# A nanobody against a FeoA-like domain, swap by swap

The surface this nanobody covers is a patch of short strands and neighboring loops, where leucines lie among acidic side chains. It belongs to the target, a ferrous iron transporter FeoA-like domain-containing protein from the Bacteroidota/Chlorobiota group. Every structure and binding effect here is a prediction rather than a measurement, and may be mistaken.

Target sequence: MRLSEAPSNVELLVCEIRTGKEGKRKLNNLGIRTDELLLKISEAKWGPILVKPLSNGNSKIAIGRGIANKIEVSYDG

Starting nanobody: QVQLVESGGGLVQAEGSLRLSCLVSGDDFSTRVVGWYRQAPGKQREFVARITSGGYITYADSVRGRFTISKDNSKKTLYLQMGSLQPEDTAVYYCRLYRRPSYWGQGTQVTVSS

Predicted structure:
Amino acid sequence: MRLSEAPSNVELLVCEIRTGKEGKRKLNNLGIRTDELLLKISEAKWGPILVKPLSNGNSKIAIGRGIANKIEVSYDG
Amino acid sequence: QVQLVESGGGLVQAEGSLRLSCLVSGDDFSTRVVGWYRQAPGKQREFVARITSGGYITYADSVRGRFTISKDNSKKTLYLQMGSLQPEDTAVYYCRLYRRPSYWGQGTQVTVSS
């Protein structure tokens, strides 16, 4: 499912990043990369999506919805 | 070729301890999320614990405080130290390397007698 559609407060596995090469590089630098976990914090229906990358540092970051639509995630049922 | 091999299962009395190991070969272990799942007879496989590439750890509520997950990147090995074991912990324990699709081990049986 897309990050924009995913539930909040659930640990999400990043499955695929469909941005261009530069967009993927920027996300990787923020700790958002394929096969890594993140936590979605906000459920607001518009505005940026707040996430916590769960690799090493737990800093909140804001992701625009256009970018979030290009990030495929999954979680354990 | 990625392979995951669990070991350390066995028979143990209630309140006992076991240490499970999972050796991962054929992948860049240090950059992966890895974890443990278990499946009791007649039940669905359930999450037990996982550890991220940078060491962030998550436990299922049923095992928090009793189980400890860890890893050794140099040995490409994932561990599960299980303490205060109870009969309801009886299951086949599987390690998982988080990929798409994920890789799974064959499982190791843990049996806790009362």

Residues are numbered sequentially along each chain, not by an antibody scheme. Every swap is in the binder, and each variant is built on and compared with the reference, the best design so far.

## 1. S53T

What does an extra methyl group do at this CDR2 serine? The calculation rates S53T about level with the reference, which stays. The serine hydrogen-bonds to target R33 and E36. Threonine gives up R33 but adds packing and a backbone hydrogen bond with E36. The pose also shifts: binder Y56 moves from target L54 to S55, and binder Y98 reaches target L37, while binder T52 and R99 lose bonds to target L54 and D35, respectively. Gains and losses seem to cancel.

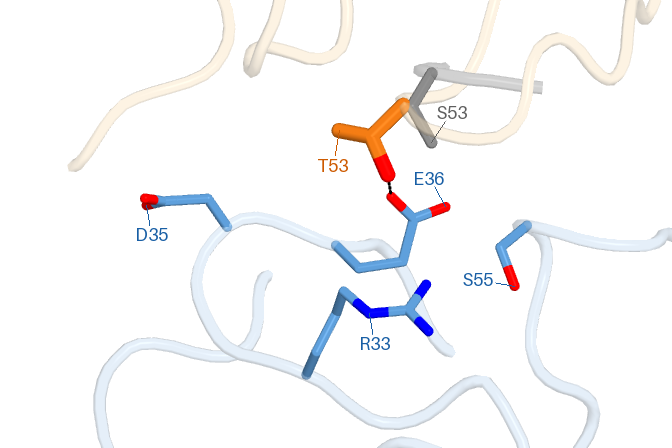
S53T near target R33, D35, E36 and S55, with the old side chain gray, the new one orange and target residues blue. In every panel, a dashed line is a polar contact in that particular model; the text counts only contacts that most of the models share.

## 2. Y98N

How does a small amide fare in place of a CDR3 tyrosine? Y98N is strongly disfavored by the calculation. The tyrosine rests against target L13, whereas the variant has no reliable pose. Asparagine probably offers too little nonpolar surface to cover a leucine.

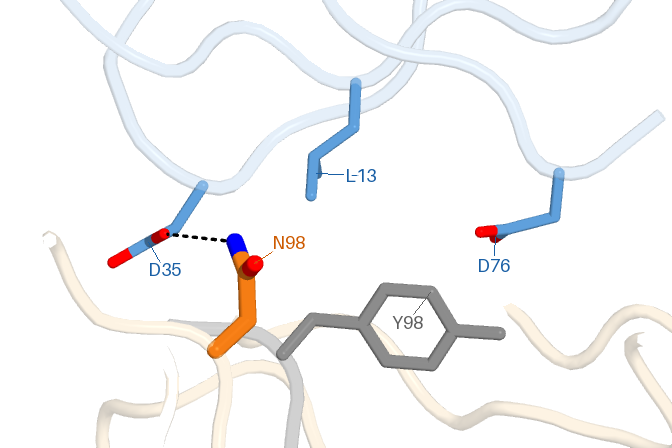
Y98N with target L13, D35 and D76.

## 3. Y56A

And if a CDR2 tyrosine is trimmed to alanine? The calculation disfavors Y56A. The ring lies against target L54, and without it the binder cannot be placed with confidence. A lone methyl presumably falls short of this target loop.

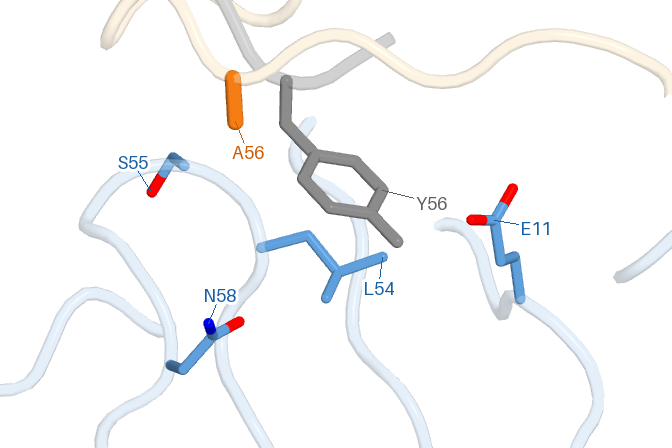
Y56A with target E11, L54, S55 and N58.

## 4. S53G

What happens when CDR2 position 53 has no side chain? S53G is heavily disfavored, and the modelled complex becomes uncertain. Glycine lacks a hydroxyl to offer the serine's partners, target R33 and E36, and it may also loosen the loop. Threonine, which keeps the hydroxyl, is tolerated.

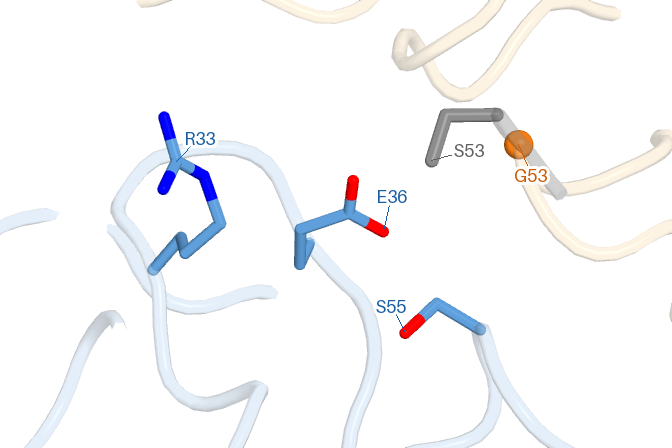
S53G with target R33, E36 and S55.

## 5. V33I

What difference does one more carbon make in CDR1? A large one: the calculation strongly disfavors V33I. The valine nestles against target E36 and L37, but isoleucine yields no dependable pose. Since the two are chemically so alike, a lack of room is a plausible cause.

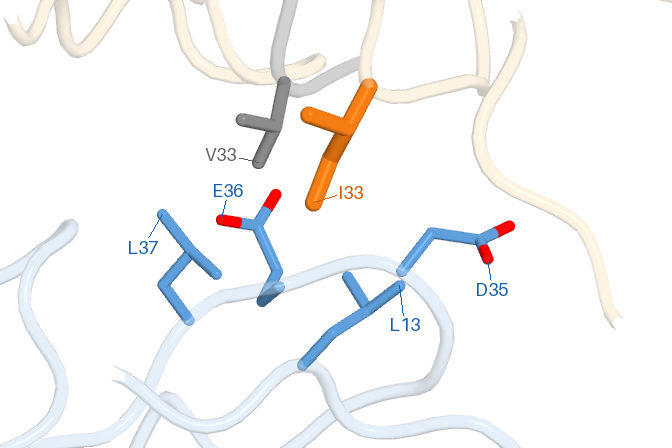
V33I with target L13, D35, E36 and L37.

## 6. Y56L

How does leucine compare with tyrosine at CDR2 position 56? Y56L is disfavored by the calculation. The tyrosine's neighbor is target L54, so another leucine might seem a natural partner, yet no convincing arrangement emerges. Together with the alanine result, this suggests that the ring's reach, flat shape or hydroxyl matters beyond simple hydrophobicity.

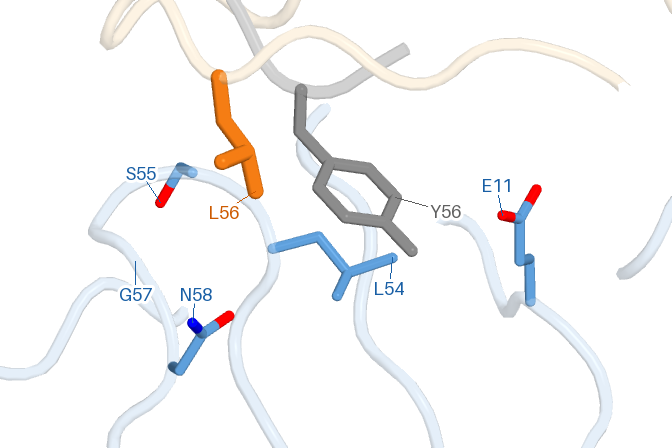
Y56L with target E11, L54, S55, G57 and N58.

## 7. R96Y

Suppose the arginine at the base of CDR3 becomes a tyrosine: what follows? The calculation disfavors R96Y, and the pose is left in doubt. The arginine forms a salt bridge with target D76. A neutral ring cannot reproduce that charge pairing, which likely helps position the binder.

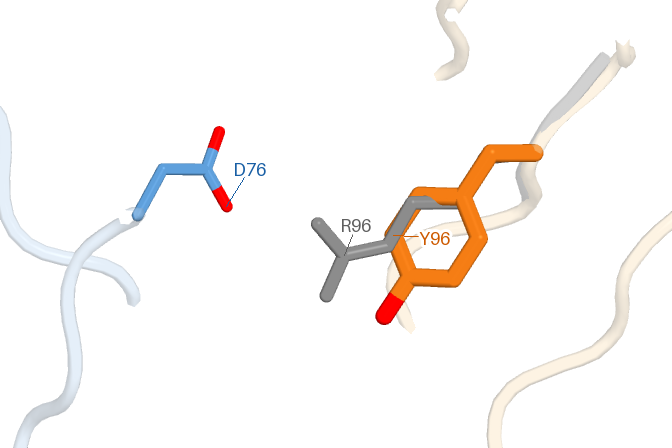
R96Y laid onto the reference pose, beside target D76.

## 8. G54R

What comes of replacing a CDR2 glycine with arginine? G54R is sharply disfavored. The glycine only grazes target S55 and N56, and the variant has no trustworthy pose, so contacts explain little. Arginine might crowd the target loop, or the binder's turn may need a backbone shape that glycine adopts most easily.

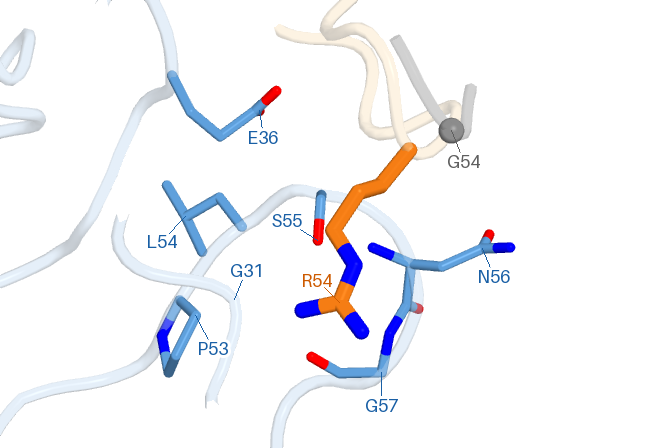
G54R laid onto the reference pose, near target E36 and the stretch from P53 to G57.

## 9. R50Y

What does tyrosine do in place of the arginine that opens CDR2? R50Y makes essentially no difference to the calculation, and the reference is retained. The arginine makes a salt bridge to target E11 and leans on L37. Tyrosine hydrogen-bonds to E11 and packs against both. Unlike at binder position 96, the ring finds a way to serve the same partners, so the charge appears dispensable here.

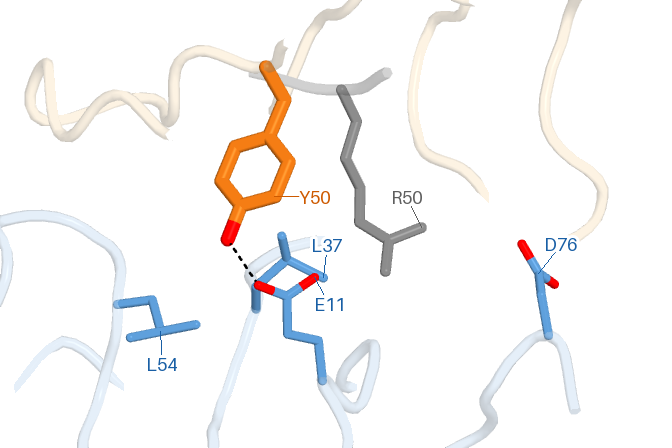
R50Y with target E11, L37, L54 and D76.

## 10. T52H

How does histidine fare in place of this CDR2 threonine? T52H is favored by the calculation and becomes the reference. The threonine touches target L37 and hydrogen-bonds to the backbone of L54 and S55. Histidine keeps the L54 bond, adds one to E36, and packs against all four of these residues. Its polar ring seems well suited to spanning the target's strand and loop.

The pose shifts too. Binder S53 gains a backbone hydrogen bond with target E36, binder Y98 meets target L37, and binder Y56 slides from target L54 to S55. Binder V33 loses target L37, and binder R99 loses its salt bridge to target D35.

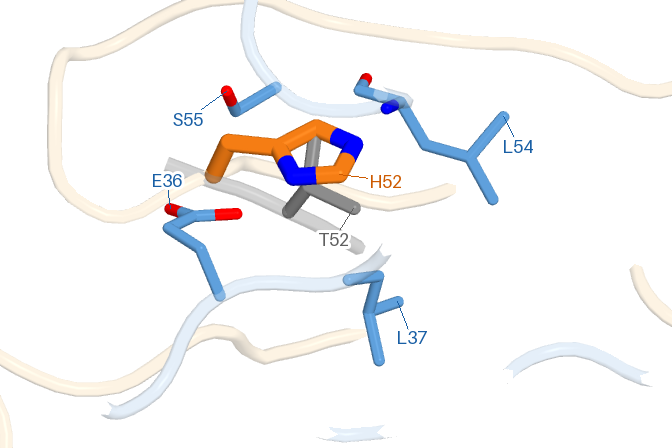
T52H with target E36, L37, L54 and S55.

## 11. Y56H and R96H

What about histidines at both 56 in CDR2 and 96 in CDR3? The calculation strongly disfavors the pair. In the reference, Y56 lies along target S55, N56 and G57, while R96 pairs with target D76. The variant has no credible pose. Histidine is shorter than either residue and mostly uncharged, so both contacts could suffer, but the blame cannot be divided.

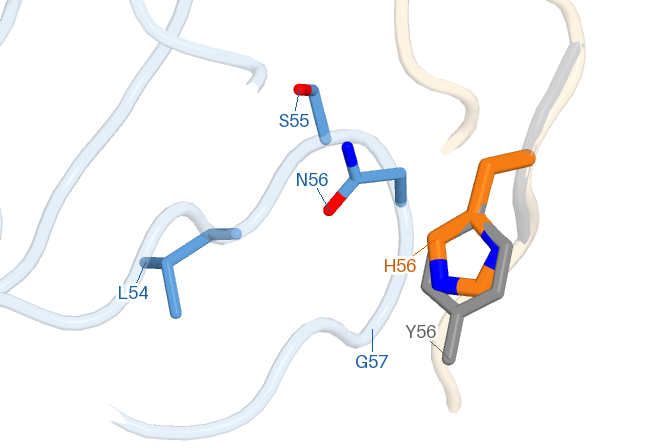
Y56H laid onto the reference pose, with target L54, S55, N56 and G57.

## 12. S53E

How is a negative charge received at CDR2 position 53? S53E is disfavored by a wide margin, with no well-defined placement of the binder. The serine hydrogen-bonds to target E36 through both side chain and backbone. Glutamate removes the hydroxyl donor and would put one acid beside another, probably causing repulsion.

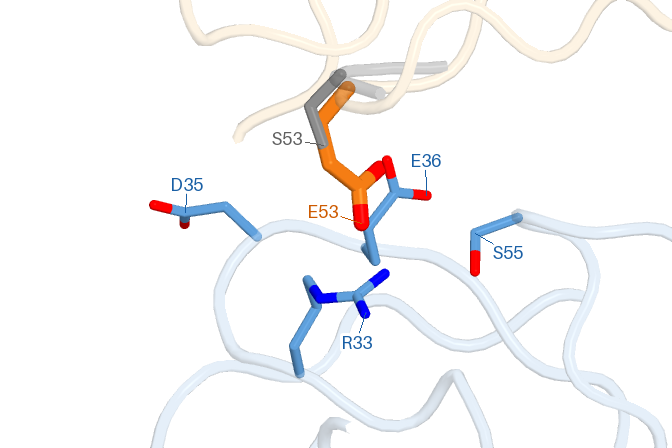
S53E laid onto the reference pose, near target R33, D35, E36 and S55.

## 13. Y98L

What if CDR3 position 98 carries a leucine? Y98L, too, is strongly disfavored by the calculation. The tyrosine now sits against target L37, and the leucine variant cannot be positioned reliably. Both asparagine and leucine fare poorly here, which points to a need for size or a broad ring rather than hydrophobicity alone.

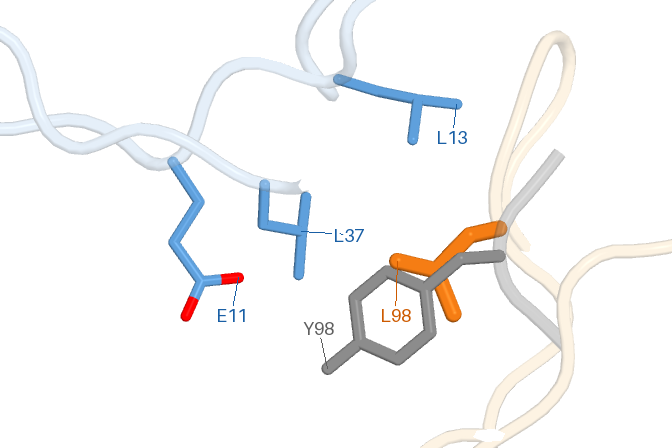
Y98L with target E11, L13 and L37.

## 14. S53T

How does threonine at 53 behave with histidine as its CDR2 neighbor? This time the calculation favors S53T, and it is carried forward. Threonine preserves both of the serine's hydrogen bonds with target E36 and adds packing against it. Earlier, the same swap came with a pose shift and lost contacts. T52H has already brought a similar shift, so the methyl may now add contact at no further cost.

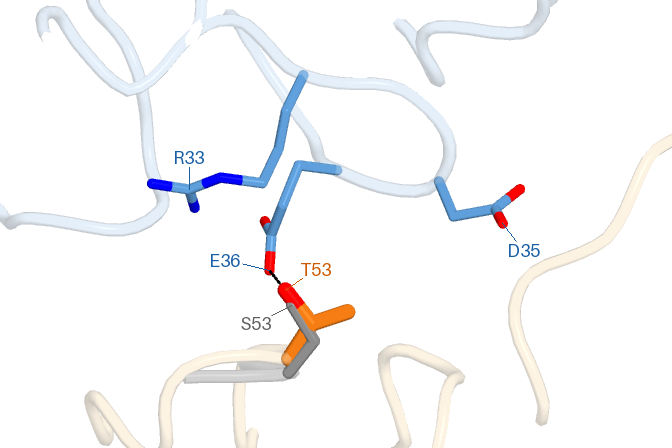
S53T with target R33, D35 and E36.

## 15. S102H

What does histidine bring to the far end of CDR3? S102H is disfavored by the calculation. The serine has a backbone hydrogen bond with target D76. Histidine instead packs against target L13 and D76 and hydrogen-bonds to S74. Meanwhile, binder R96 switches its salt bridge from target D76 to E11. The new contacts apparently fail to repay the loss of both polar links to D76.

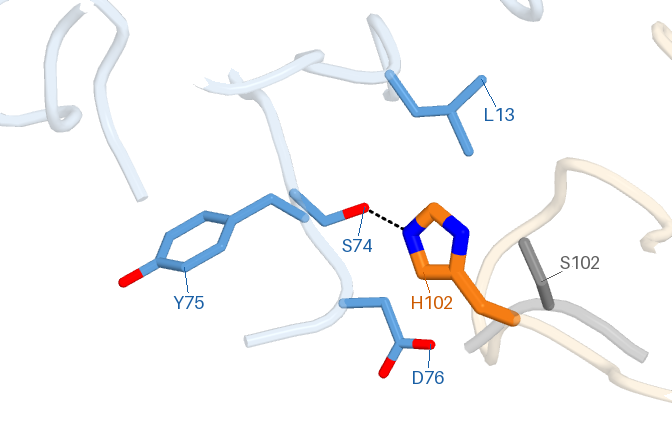
S102H with target L13, S74, Y75 and D76.

## 16. T58I and Y98R

How do isoleucine at 58 in CDR2 and arginine at 98 in CDR3 work together? The calculation disfavors this variant. T58 only brushes target L54, and isoleucine finds no lasting partner. Arginine keeps the tyrosine's contact with target L37 and adds a salt bridge to E11, while binder V33 regains target L37. These gains do not explain the outcome. Losing the ring may be costly, but neither swap is tested alone.

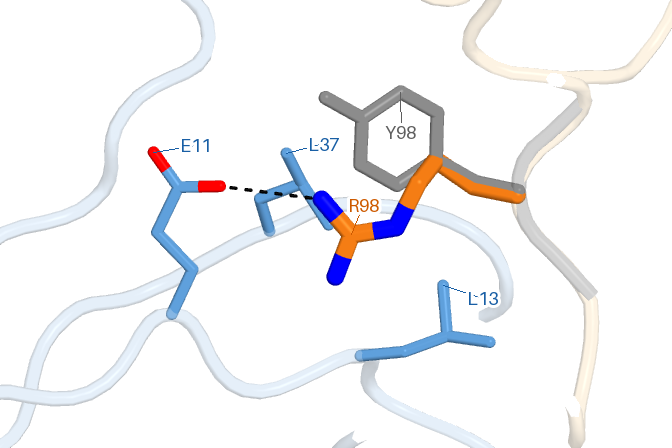
Y98R with target E11, L13 and L37.

## 17. R32H and Y98W

What results from histidine at 32 in CDR1 together with tryptophan at 98 in CDR3? The combination is favored by the calculation and becomes the reference. H32 replaces the arginine's salt bridge to target D35 with a hydrogen bond and packing. W98 lies on target L37, as the tyrosine does, and binder V33 recovers its contact with that leucine. A broader ring could cover L37 more fully, consistent with the other swaps at 98, though the credit belongs to the pair.

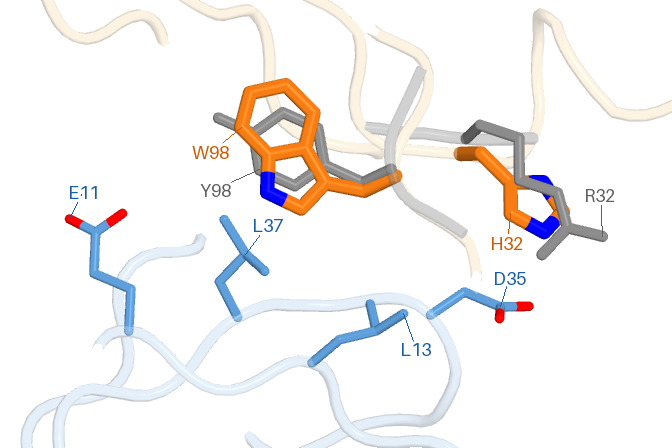
Y98W and R32H with target E11, L13, D35 and L37.

## 18. H52T

With these changes in place, what does returning CDR2 position 52 to threonine do? The calculation strongly disfavors H52T. Histidine touches target E36, L37, L54 and S55 and makes two hydrogen bonds, whereas threonine now only packs against S55. Binder G54 gains a backbone hydrogen bond with target E36, but binder V33 loses contact with that glutamate. The interface seems to have come to depend on the histidine.

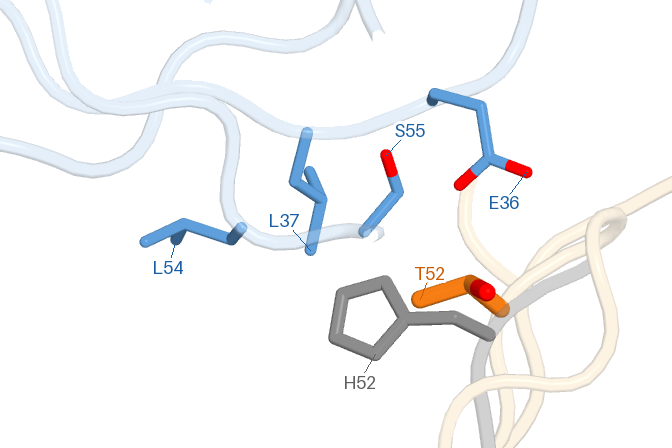
H52T with target E36, L37, L54 and S55.

## The best design and what the target asks for

The best design is variant 17, which carries R32H, T52H, S53T and Y98W. The calculation strongly favors it over the starting nanobody and models its interface with confidence.

Final nanobody: QVQLVESGGGLVQAEGSLRLSCLVSGDDFSTHVVGWYRQAPGKQREFVARIHTGGYITYADSVRGRFTISKDNSKKTLYLQMGSLQPEDTAVYYCRLWRRPSYWGQGTQVTVSS

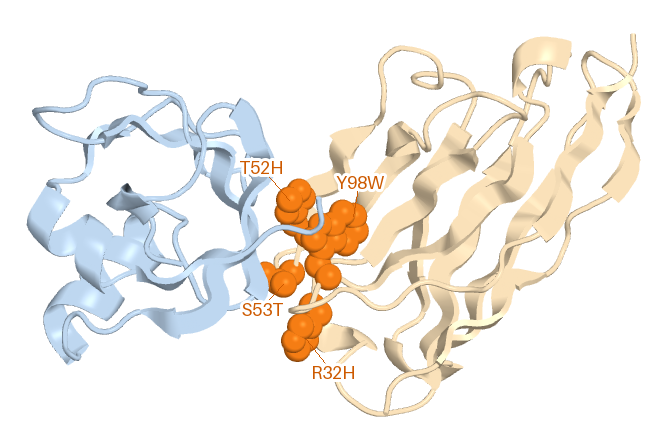
The final complex, with the target pale blue, the binder pale orange and the side chains that differ from the start as orange spheres.

The predictions favor a close fit around target E36 and L37. In the binder, that means histidine at 52 to link these residues to the neighboring target loop, a small hydroxyl side chain at 53 (threonine, once H52 is present), compact valine at 33, and a large aromatic ring at 98. Binder Y56 covers the target loop from S55 to G57, and glycine is best kept at binder position 54.

Around this center, the modelled binder answers the target's acids with positive charges or hydrogen-bond donors. Its R96 pairs with target D76, and its R50 with target E11, where tyrosine does about as well in the starting design. Binder H32 meets target D35, though it is tested only alongside W98. Binder R100, never swapped, pairs with target E72 and rests on C15 and S74.

The predictions argue against glycine or an acid at binder position 53, smaller side chains at 56 and 98, extra bulk at 33 and 54, and swaps at 96 or 102 that give up the polar links to target D76.